A binder for this bacterial globin domain must cover a mixed surface, where leucine, methionine and aromatic side chains lie among charged and polar groups. The chemical problem is to bury the nonpolar parts without crowding them or leaving polar groups unpartnered. All structures here are computed, and the binding outcomes are likewise predictions, with no experimental measurements behind them.

Target sequence: MDDRQIKLVQDSWAHVTPLGVKFTREFYNLLFEEHPEVEQLFPDSMVLQEKLLFKMINSAVSCLPSEEVFVRMMSRLGDRHRDFGLSSVHYSFFLHCLMASMKDALADEWTGELESAWREVFKGMSLGMLTAGS

Starting minibinder sequence: RRRRRRDDDDDERRERLLDLYALVFVLMIAMIVYYRAYRRAEREGDGERARRLRRLFERARRLQVALLREASELL

Predicted structure:
């Protein structure tokens, strides 16, 4: 990601953070609306899932200015993807729901340029940077 | 000499939380992927594959529950 994309992501994320876990609650609501068969796999209380996903996104955004820290975090995610035999195709439904949730949260501030920047962040979180161009 | 300073303990906690965030996230995806594959194998009548995928799904689910509990204690 270039410096402009990093600034766009960080500025927009600052508008989402006051929602806190309400943002990730809406993500899970959308996930279950689009994929009702998976709702039964989660506990009745989603409080921990919502909190952890929010903290993970916040950590990823906070690391964007430090290339070394960001690459280390993405490498950590990539190693776990390999541990469980996951690849990019397995994440398409998750990425779709995250992008839709971000668009809803940002409303009129959502632009094509911002969408491209957030797509890079969420792809990094889902695949790790190790799958690009290998 | 062993050192147990507050800064060292906070750094270890933060590193563990980052690992837990990554593990819980990936296990959530793995759980869904294994479950869908298991259900597909059932519909296709592949009982041996369905049993293998069910075991993977159940293992991922149990591990996620344990890691969520650990994360809640560190938060």
């Amino acid at each position: 990601m270039d410096d402009r994309q990093i600034k766009l992501v960080q500025d927009s994320w600052a508008h989402v953070t006051p929602l806190g876990v309400k943002f990730t609650r809406e993500f899970y609501n959308l996930l279950f609306e689009e994929h009702p068969e998976v709702e039964q796999l989660f506990p009745d209380s989603m409080v921990l899932q919502e909190k952890l996903l929010f903290k993970m996104i916040n950590s990823a955004v906070s690391c964007l200015p430090s290339e070394e820290v960001f690459v280390r975090m993405m490498s950590r995610l990539g190693d776990r993807h390999r541990d469980f035999g996951l690849s990019s195709v397995h994440y398409s439904f998750f990425l779709h729901c995250l992008m839709a949730s971000m668009k809803d949260a940002l409303a009129d501030e959502w632009t094509g340029e911002l969408e491209s920047a957030w797509r890079e962040v969420f792809k990094g979180m889902s695949l790790g940077m190790l799958t690009a161009g290998s | 000499r062993r050192r147990r300073r507050r800064d060292d303990d906070d750094d270890e906690r933060r590193e563990r939380l980052l690992d837990l965030y990554a593990l819980v996230f990936v296990l959530m995806i793995a759980m869904i992927v294994y479950y869908r594959a298991y259900r597909r194998a059932e519909r296709e009548g592949d009982g041996e594959r369905a049993r293998r995928l069910r075991r993977l799904f159940e293992r991922a689910r149990r591990l996620q529950v344990a890691l969520l509990r650990e994360a809640s204690e560190l938060l």

The binder docks mainly through its first helix, with support from the second. Each variant is compared with the parent, the best design so far. Substituted residues belong to the binder, and the partners they contact belong to the target.

## Variant 1

L to Y at position 23 and I to F at position 29 alter first-helix residues that touch target R80 and the L86/Y91/F94 cluster, respectively. The variant's predicted grip is looser than before. Y23 adds F84 and F29 keeps the same partners, but binder A30 loses L86, so the added bulk may disturb neighbouring packing.

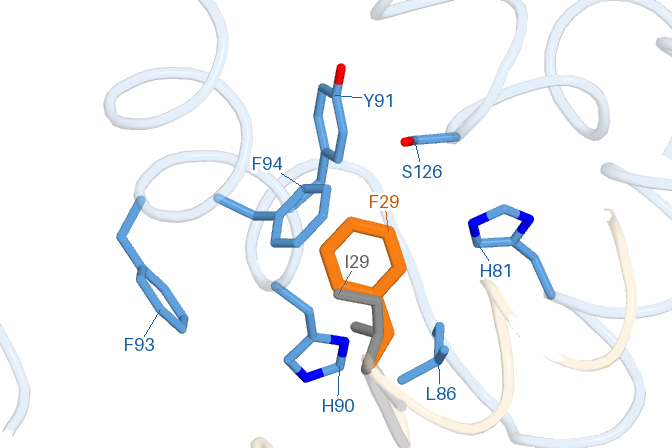
I to F at position 29 near target L86, Y91 and F94, with the old side chain gray, the new one orange and target residues blue. Throughout, dashed lines are the polar contacts of just the one model drawn; some don't hold up in repeat predictions, and the text doesn't count them.

## Variant 2

The substitutions are L to V at position 23, I to T at position 29 and R to N at position 36. Binder R36 hydrogen-bonds to target H35 and pairs with E37. Together they give a severely compromised predicted affinity, with no reliable docked structure. Shrinking two nonpolar residues while removing a salt bridge may cost too much at once.

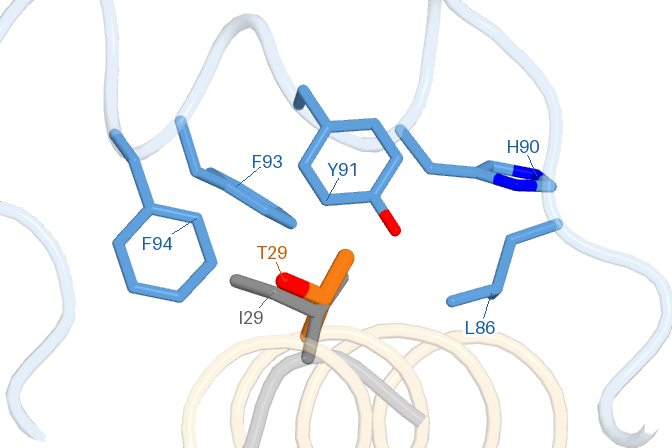
I to T at position 29, with target L86, Y91 and F94.

## Variant 3

L to I at position 27 changes a contact with target F84, and M to F at position 28 changes one with Y28, F42 and F94. The variant is modelled as a compromised binder. I27 retains F84, and F28 additionally reaches target F27 and L31, but binder M31 loses F42. The rigid ring may wedge in at its neighbour's expense.

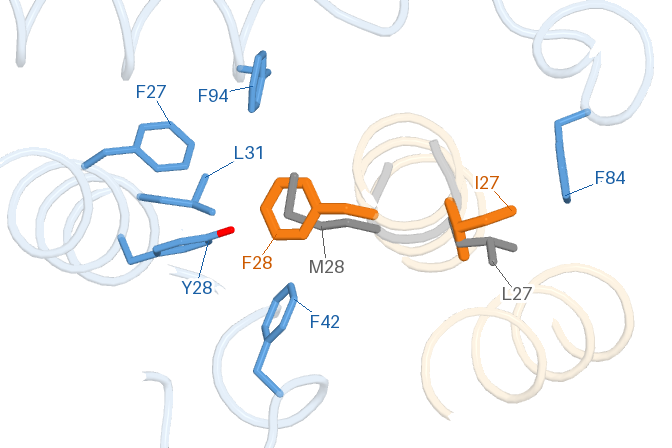
M to F at position 28 and L to I at position 27, with target Y28, F42, F84 and F94.

## Variant 4

Y to D at position 21 accompanies I to Y at position 32 and V to L at position 33. The old residues lie against target L52/K55/M56, V38/F42/F93 and L86/H90, respectively. The combination greatly weakens predicted binding and yields no dependable pose. A carboxylate on a largely nonpolar patch and crowding at position 32 are both plausible causes.

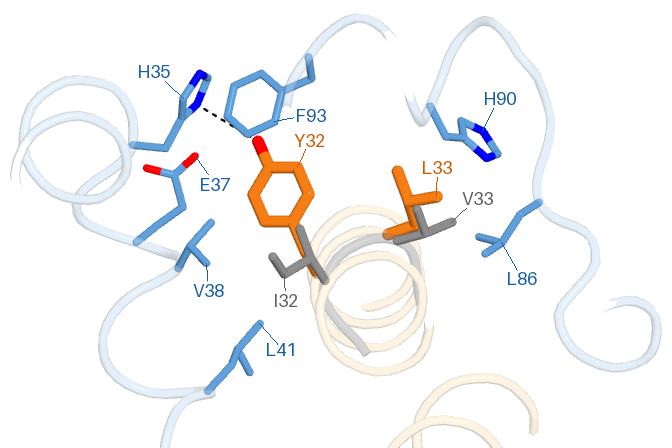
I to Y at position 32 and V to L at position 33, with target V38, L86, H90 and F93.

## Variant 5

I to V at position 29 and I to N at position 32 replace isoleucines seated in adjoining hydrophobic clusters, around target F94 and F93. The computed result is far poorer binding. No placement is convincing, possibly because the asparagine amide gives up water without finding a partner.

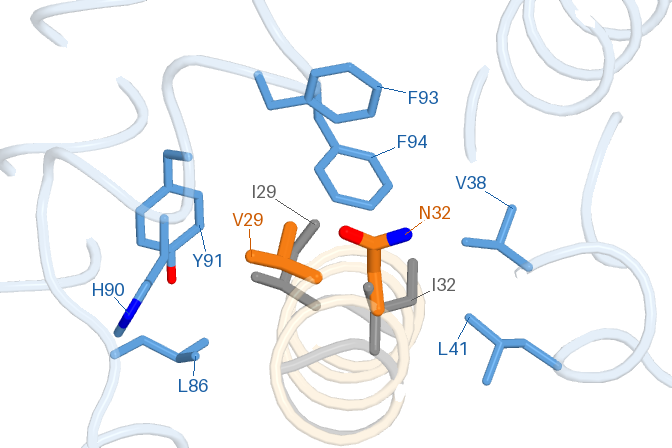
I to V at position 29 and I to N at position 32, with target V38, L86, F93 and F94.

## Variant 6

This variant combines F to Y at position 25, I to V at position 29 and L to A at position 75. Binder F25 sits among target M56, Y91, F94 and S126, and the terminal L75 touches K51 and K55. On evaluation, the set neither helps nor hurts predicted binding appreciably. Y25 hydrogen-bonds to S126 and reaches L53 and M125, V29 keeps its partners, and A75 only grazes K55. Gains and losses may cancel. Valine is tolerable here, which casts suspicion on N32 in variant 5.

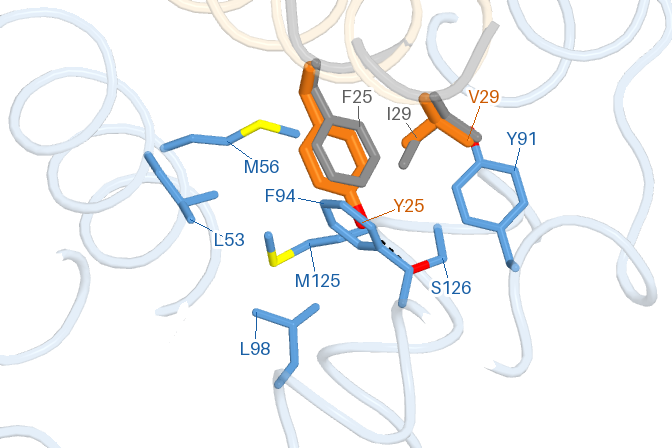
F to Y at position 25 and I to V at position 29, with target Y91, F94, M125 and S126.

## Variant 7

M to L at position 31 changes a contact with target L41 and F42. It comes with L to R at position 56 and L to R at position 63, second-helix sites with little or no target contact. The modelled grip is about as tight as before. L31 merely brushes L41 and both arginines skim F84, suggesting that these positions have some latitude.

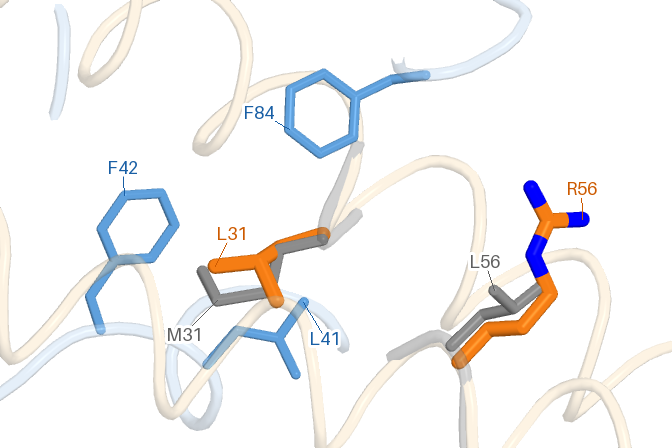
M to L at position 31 and L to R at position 56, with target L41, F42 and F84.

## Variant 8

F to Y at position 25, beside target F94 and S126, is paired with L to S at position 67, which has no persistent contact. Introduced into the binder, they improve the predicted affinity, and this variant becomes the parent. Y25 again bonds to S126 and reaches L53 and M125, while S67 stays clear of the target. A hydroxyl that finds a partner while its ring stays packed is the likely benefit, although the tyrosine is not tested alone.

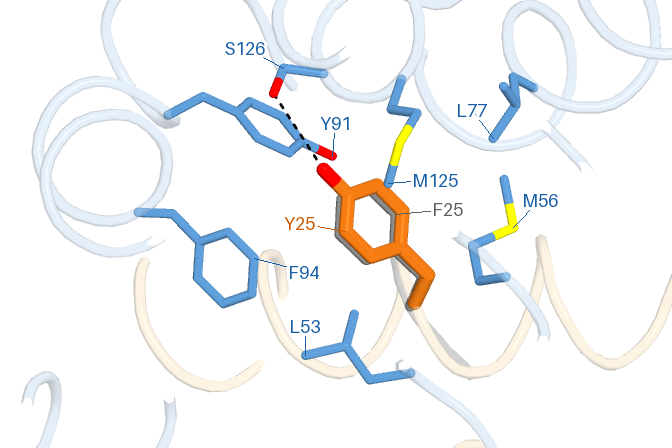
F to Y at position 25, with target L53, M56, M125 and S126.

## Variant 9

A to I at position 22 enlarges a residue touching target L77. R to Y at position 59 and Q to S at position 64 alter marginal contacts with F84 and Q49. The variant behaves as an improved binder in the prediction, and all three substitutions are carried forward. I22 spans M56, L77 and R80, and binder Y25 now also meets L77. Y59 and S64 make little or no contact, so filling space around L77 is the likeliest explanation.

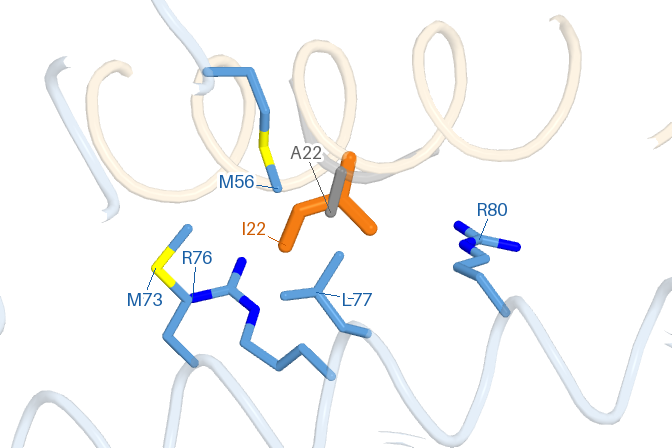
A to I at position 22, with target M56, L77 and R80.

## Variant 10

R to L at position 36 replaces the partner of target H35 and E37, and A to R at position 37 changes a residue without lasting contacts. The pair has essentially no effect on predicted binding. L36 rests against E37 and V38, while R37 hydrogen-bonds to H90. These contacts may compensate for the lost salt bridge.

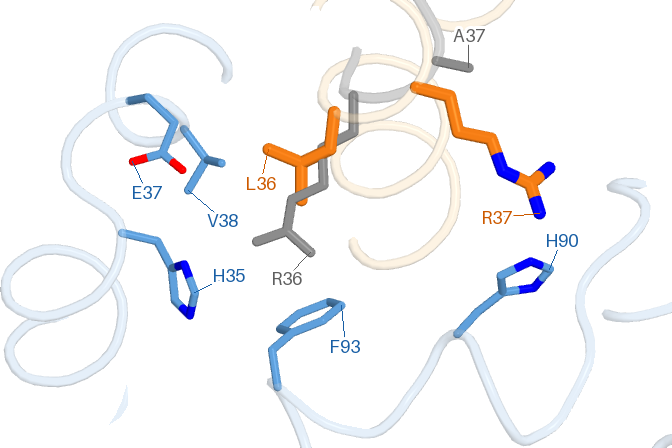
R to L at position 36 and A to R at position 37, with target H35, E37, V38 and H90.

## Variant 11

I to M at position 32, in the target's V38/F42/F93 cluster, is combined with L to V at position 75, against K51. The expected outcome is much poorer binding. M32 extends to target L31 and F94, while V75 scarcely meets K55. Elsewhere, binder Y21 loses M56, R36 loses its bond to H35, and A71 loses L52. The longer side chain may unseat the helix despite its extra contacts.

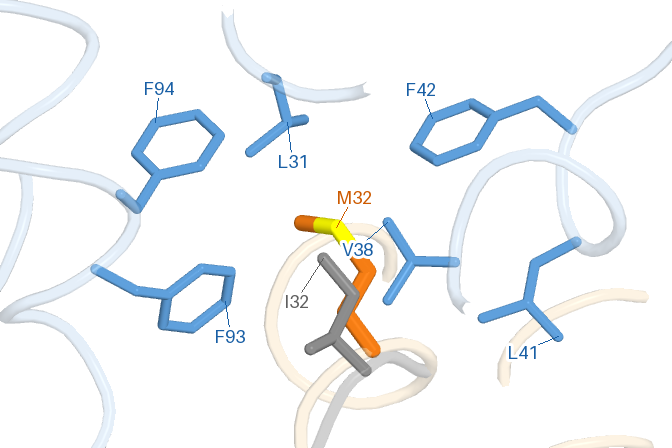
I to M at position 32, with target L31, V38, F42, F93 and F94.

## Variant 12

The substitutions are Y to D at position 21, Y to L at position 25 and L to Y at position 68. Binder Y21 covers target L52, K55 and M56, Y25 bonds to S126 and the M125 backbone, and L68 touches L48, Q49 and L52. In the computed comparison, the set hurts binding severely. Y68 keeps its partners, but D21 retains only M56, and L25 only M56 and F94. Losing both rings and the hydrogen bonds probably explains the decline.

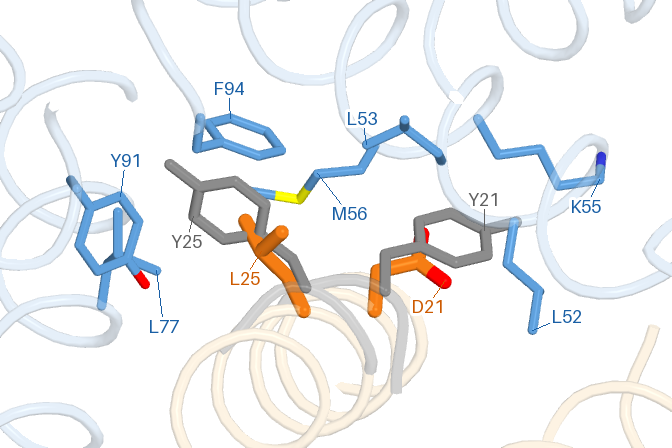
Y to L at position 25 and Y to D at position 21, with target L52, K55, M56 and F94.

## Variant 13

I to Y at position 32 returns to the cluster around target F42, now with Y to M at position 34, where tyrosine bonds to the F84 backbone. The predicted grip is far looser, and no trustworthy complex emerges. The resemblance to variant 4 suggests that Y32 is too large, although methionine's inability to replace the hydroxyl may also matter.

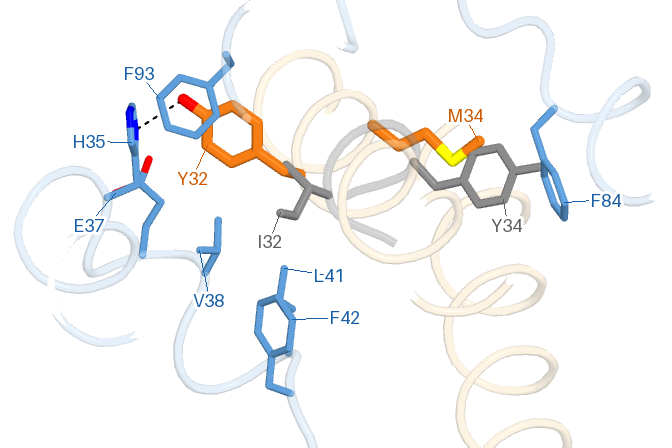
I to Y at position 32 and Y to M at position 34, with target V38, F42, F84 and F93.

## Variant 14

L to Q at position 18 changes a contact with target R76, and I to V at position 32 shortens the residue against V38, F42 and F93. Together they give a compromised predicted affinity. Q18 only grazes M73 and R76. V32 keeps its partners and adds F94, but binder Y25 loses Y91 and L68 loses L52. Less nonpolar bulk at either substituted site may loosen the fit.

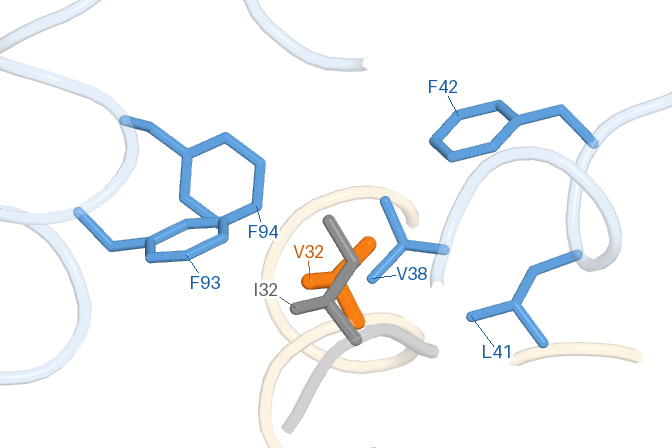
I to V at position 32, with target V38, F42, F93 and F94.

## Variant 15

Y to F at position 25 removes the hydroxyl bonded to target M125 and S126. It comes with V to I at position 33, against L86 and H90, and D to G at position 46, in a non-contacting loop. The variant is modelled as a heavily compromised binder. F25 keeps only M56, Y91 and F94, I33 trades L86 for F93, and G46 makes no steady contact. This supports a role for the hydroxyl, though the other substitutions could contribute.

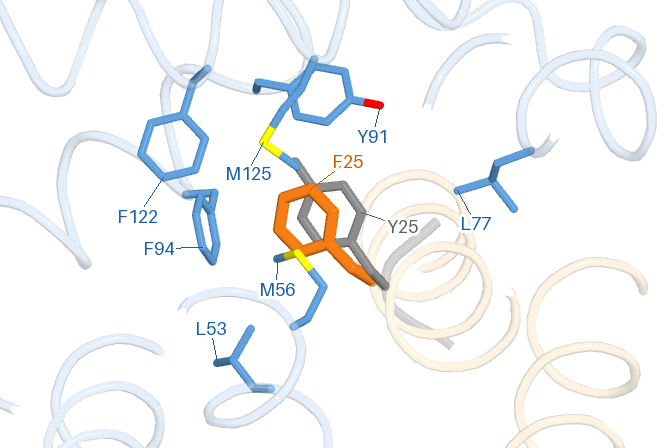
Y to F at position 25, with target M56, Y91, F94 and M125.

## Variant 16

This variant has V to N at position 24, M to S at position 28 and S to H at position 64. Binder V24 touches target L52, M28 lies among Y28, F42 and F94, and S64 skims Q49. The combination improves predicted binding and becomes the parent. All three new side chains hydrogen-bond to Q49. N24 retains L52, S28 and H64 contact F42, and binder R61 gains a bond to the Q40 backbone. Satisfying the Q49 amide from both helices appears to outweigh the lost methionine packing, though individual contributions are unresolved.

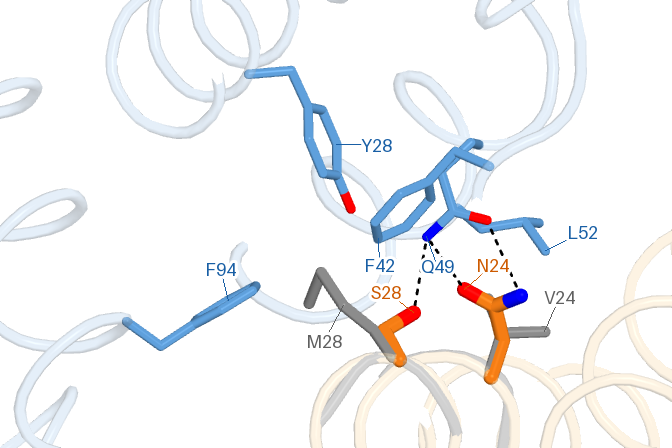
M to S at position 28 and V to N at position 24, with target F42, Q49 and L52.

## Variant 17

Y to V at position 21 replaces the ring over target L52, K55 and M56, and L to E at position 27 changes a contact with F84. Overall, predicted binding is about the same. V21 keeps K55 and M56, and E27 has only a slight contact with F84, which binder V26 now meets. Position 21 may need nonpolar character more than an aromatic ring.

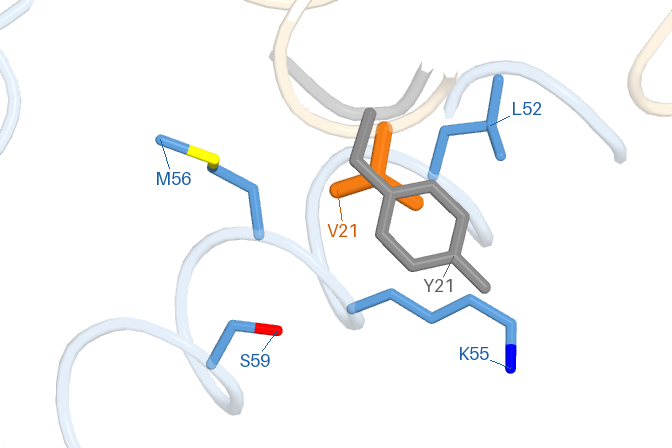
Y to V at position 21, with target L52, K55 and M56.

## Variant 18

L to F at position 18, A to E at position 30 and L to F at position 63 alter contacts with target R76, F84/L86 and F84, respectively. Evaluation predicts neither a clear gain nor a clear loss in binding. F18 moves onto S59 and M73, E30 brushes H81 and F84, and F63 disengages. New packing, including binder V26 against L77 and M129, may offset the losses around F84.

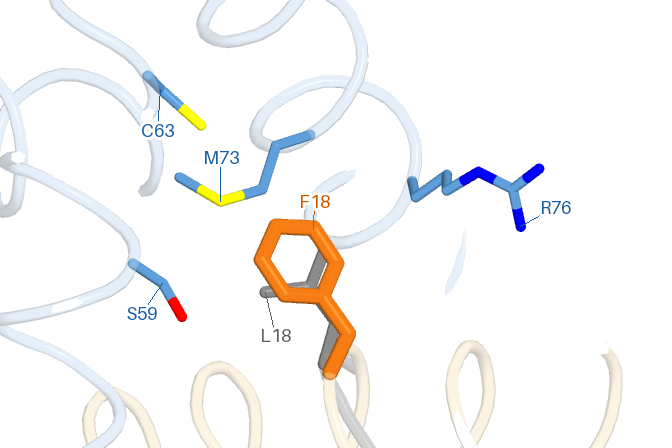
L to F at position 18, with target S59, M73 and R76.

## Variant 19

The substitutions are E to G at position 15, N to K at position 24 and A to R at position 30. Binder E15 forms a salt bridge with target R76, N24 bonds to Q49, and A30 rests on F84 and L86. The modelled grip is far looser than before. G15 only skims R72, K24 bonds to Y28 and Q49, and R30 bonds to H81 and the L77 backbone. The binder shifts, and its I22 leaves L77 and R80. The new bonds apparently cannot compensate for the displaced packing and lost salt bridge.

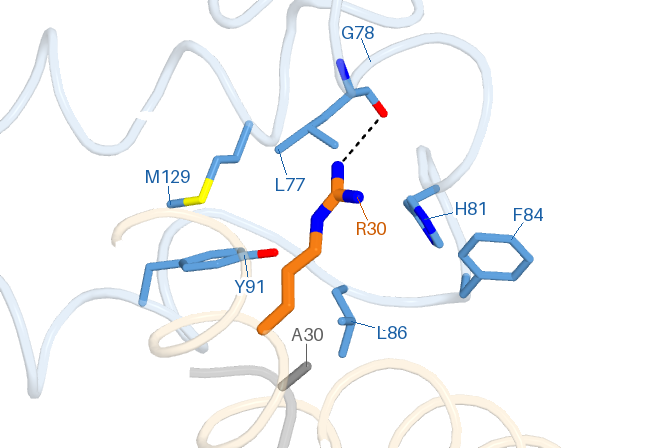
A to R at position 30, with target L77, H81, F84 and L86.

## The resulting design

Variant 16 is the best overall, with a confidently modelled interface and far better predicted binding than the starting design. It carries the substitutions I22, N24, Y25, S28, Y59, H64 and S67.

Final sequence: RRRRRRDDDDDERRERLLDLYILNYVLSIAMIVYYRAYRRAEREGDGERARRLRRLFEYARRLHVASLREASELL

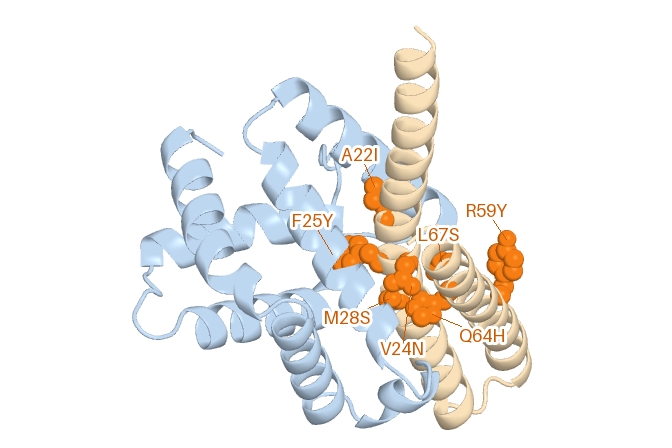
The whole final complex, with the target pale blue, the binder pale orange and side chains that differ from the start as orange spheres.

## What the target favors

The predictions favor a closely fitted nonpolar helix face with precisely placed polar groups, although every assignment is inferred from combined substitutions. Binder position 25 suits tyrosine, packed among target M56, Y91 and F94 and bonded to S126. Position 22 suits isoleucine against L77. Position 29 suits isoleucine, or possibly valine, against L86, Y91 and F94. Position 32, against V38, F42 and F93, appears the most exacting, since every variant replacing its isoleucine fares worse.

Target Q49 favors neutral hydrogen-bonding partners at binder positions 24, 28 and 64. At the edges, the best design keeps salt bridges from binder E15 to target R76 and from binder R36 to target E37, although the latter appears replaceable. Positions 18, 21, 27, 31 and 63 tolerate some variation.

The predictions argue against aspartate at position 21, aromatic bulk at 28, 29 or 32, polar residues at 29 or 32, and loss of the hydroxyl at 25. Extra contacts appear useful only when the rest of the helix stays seated.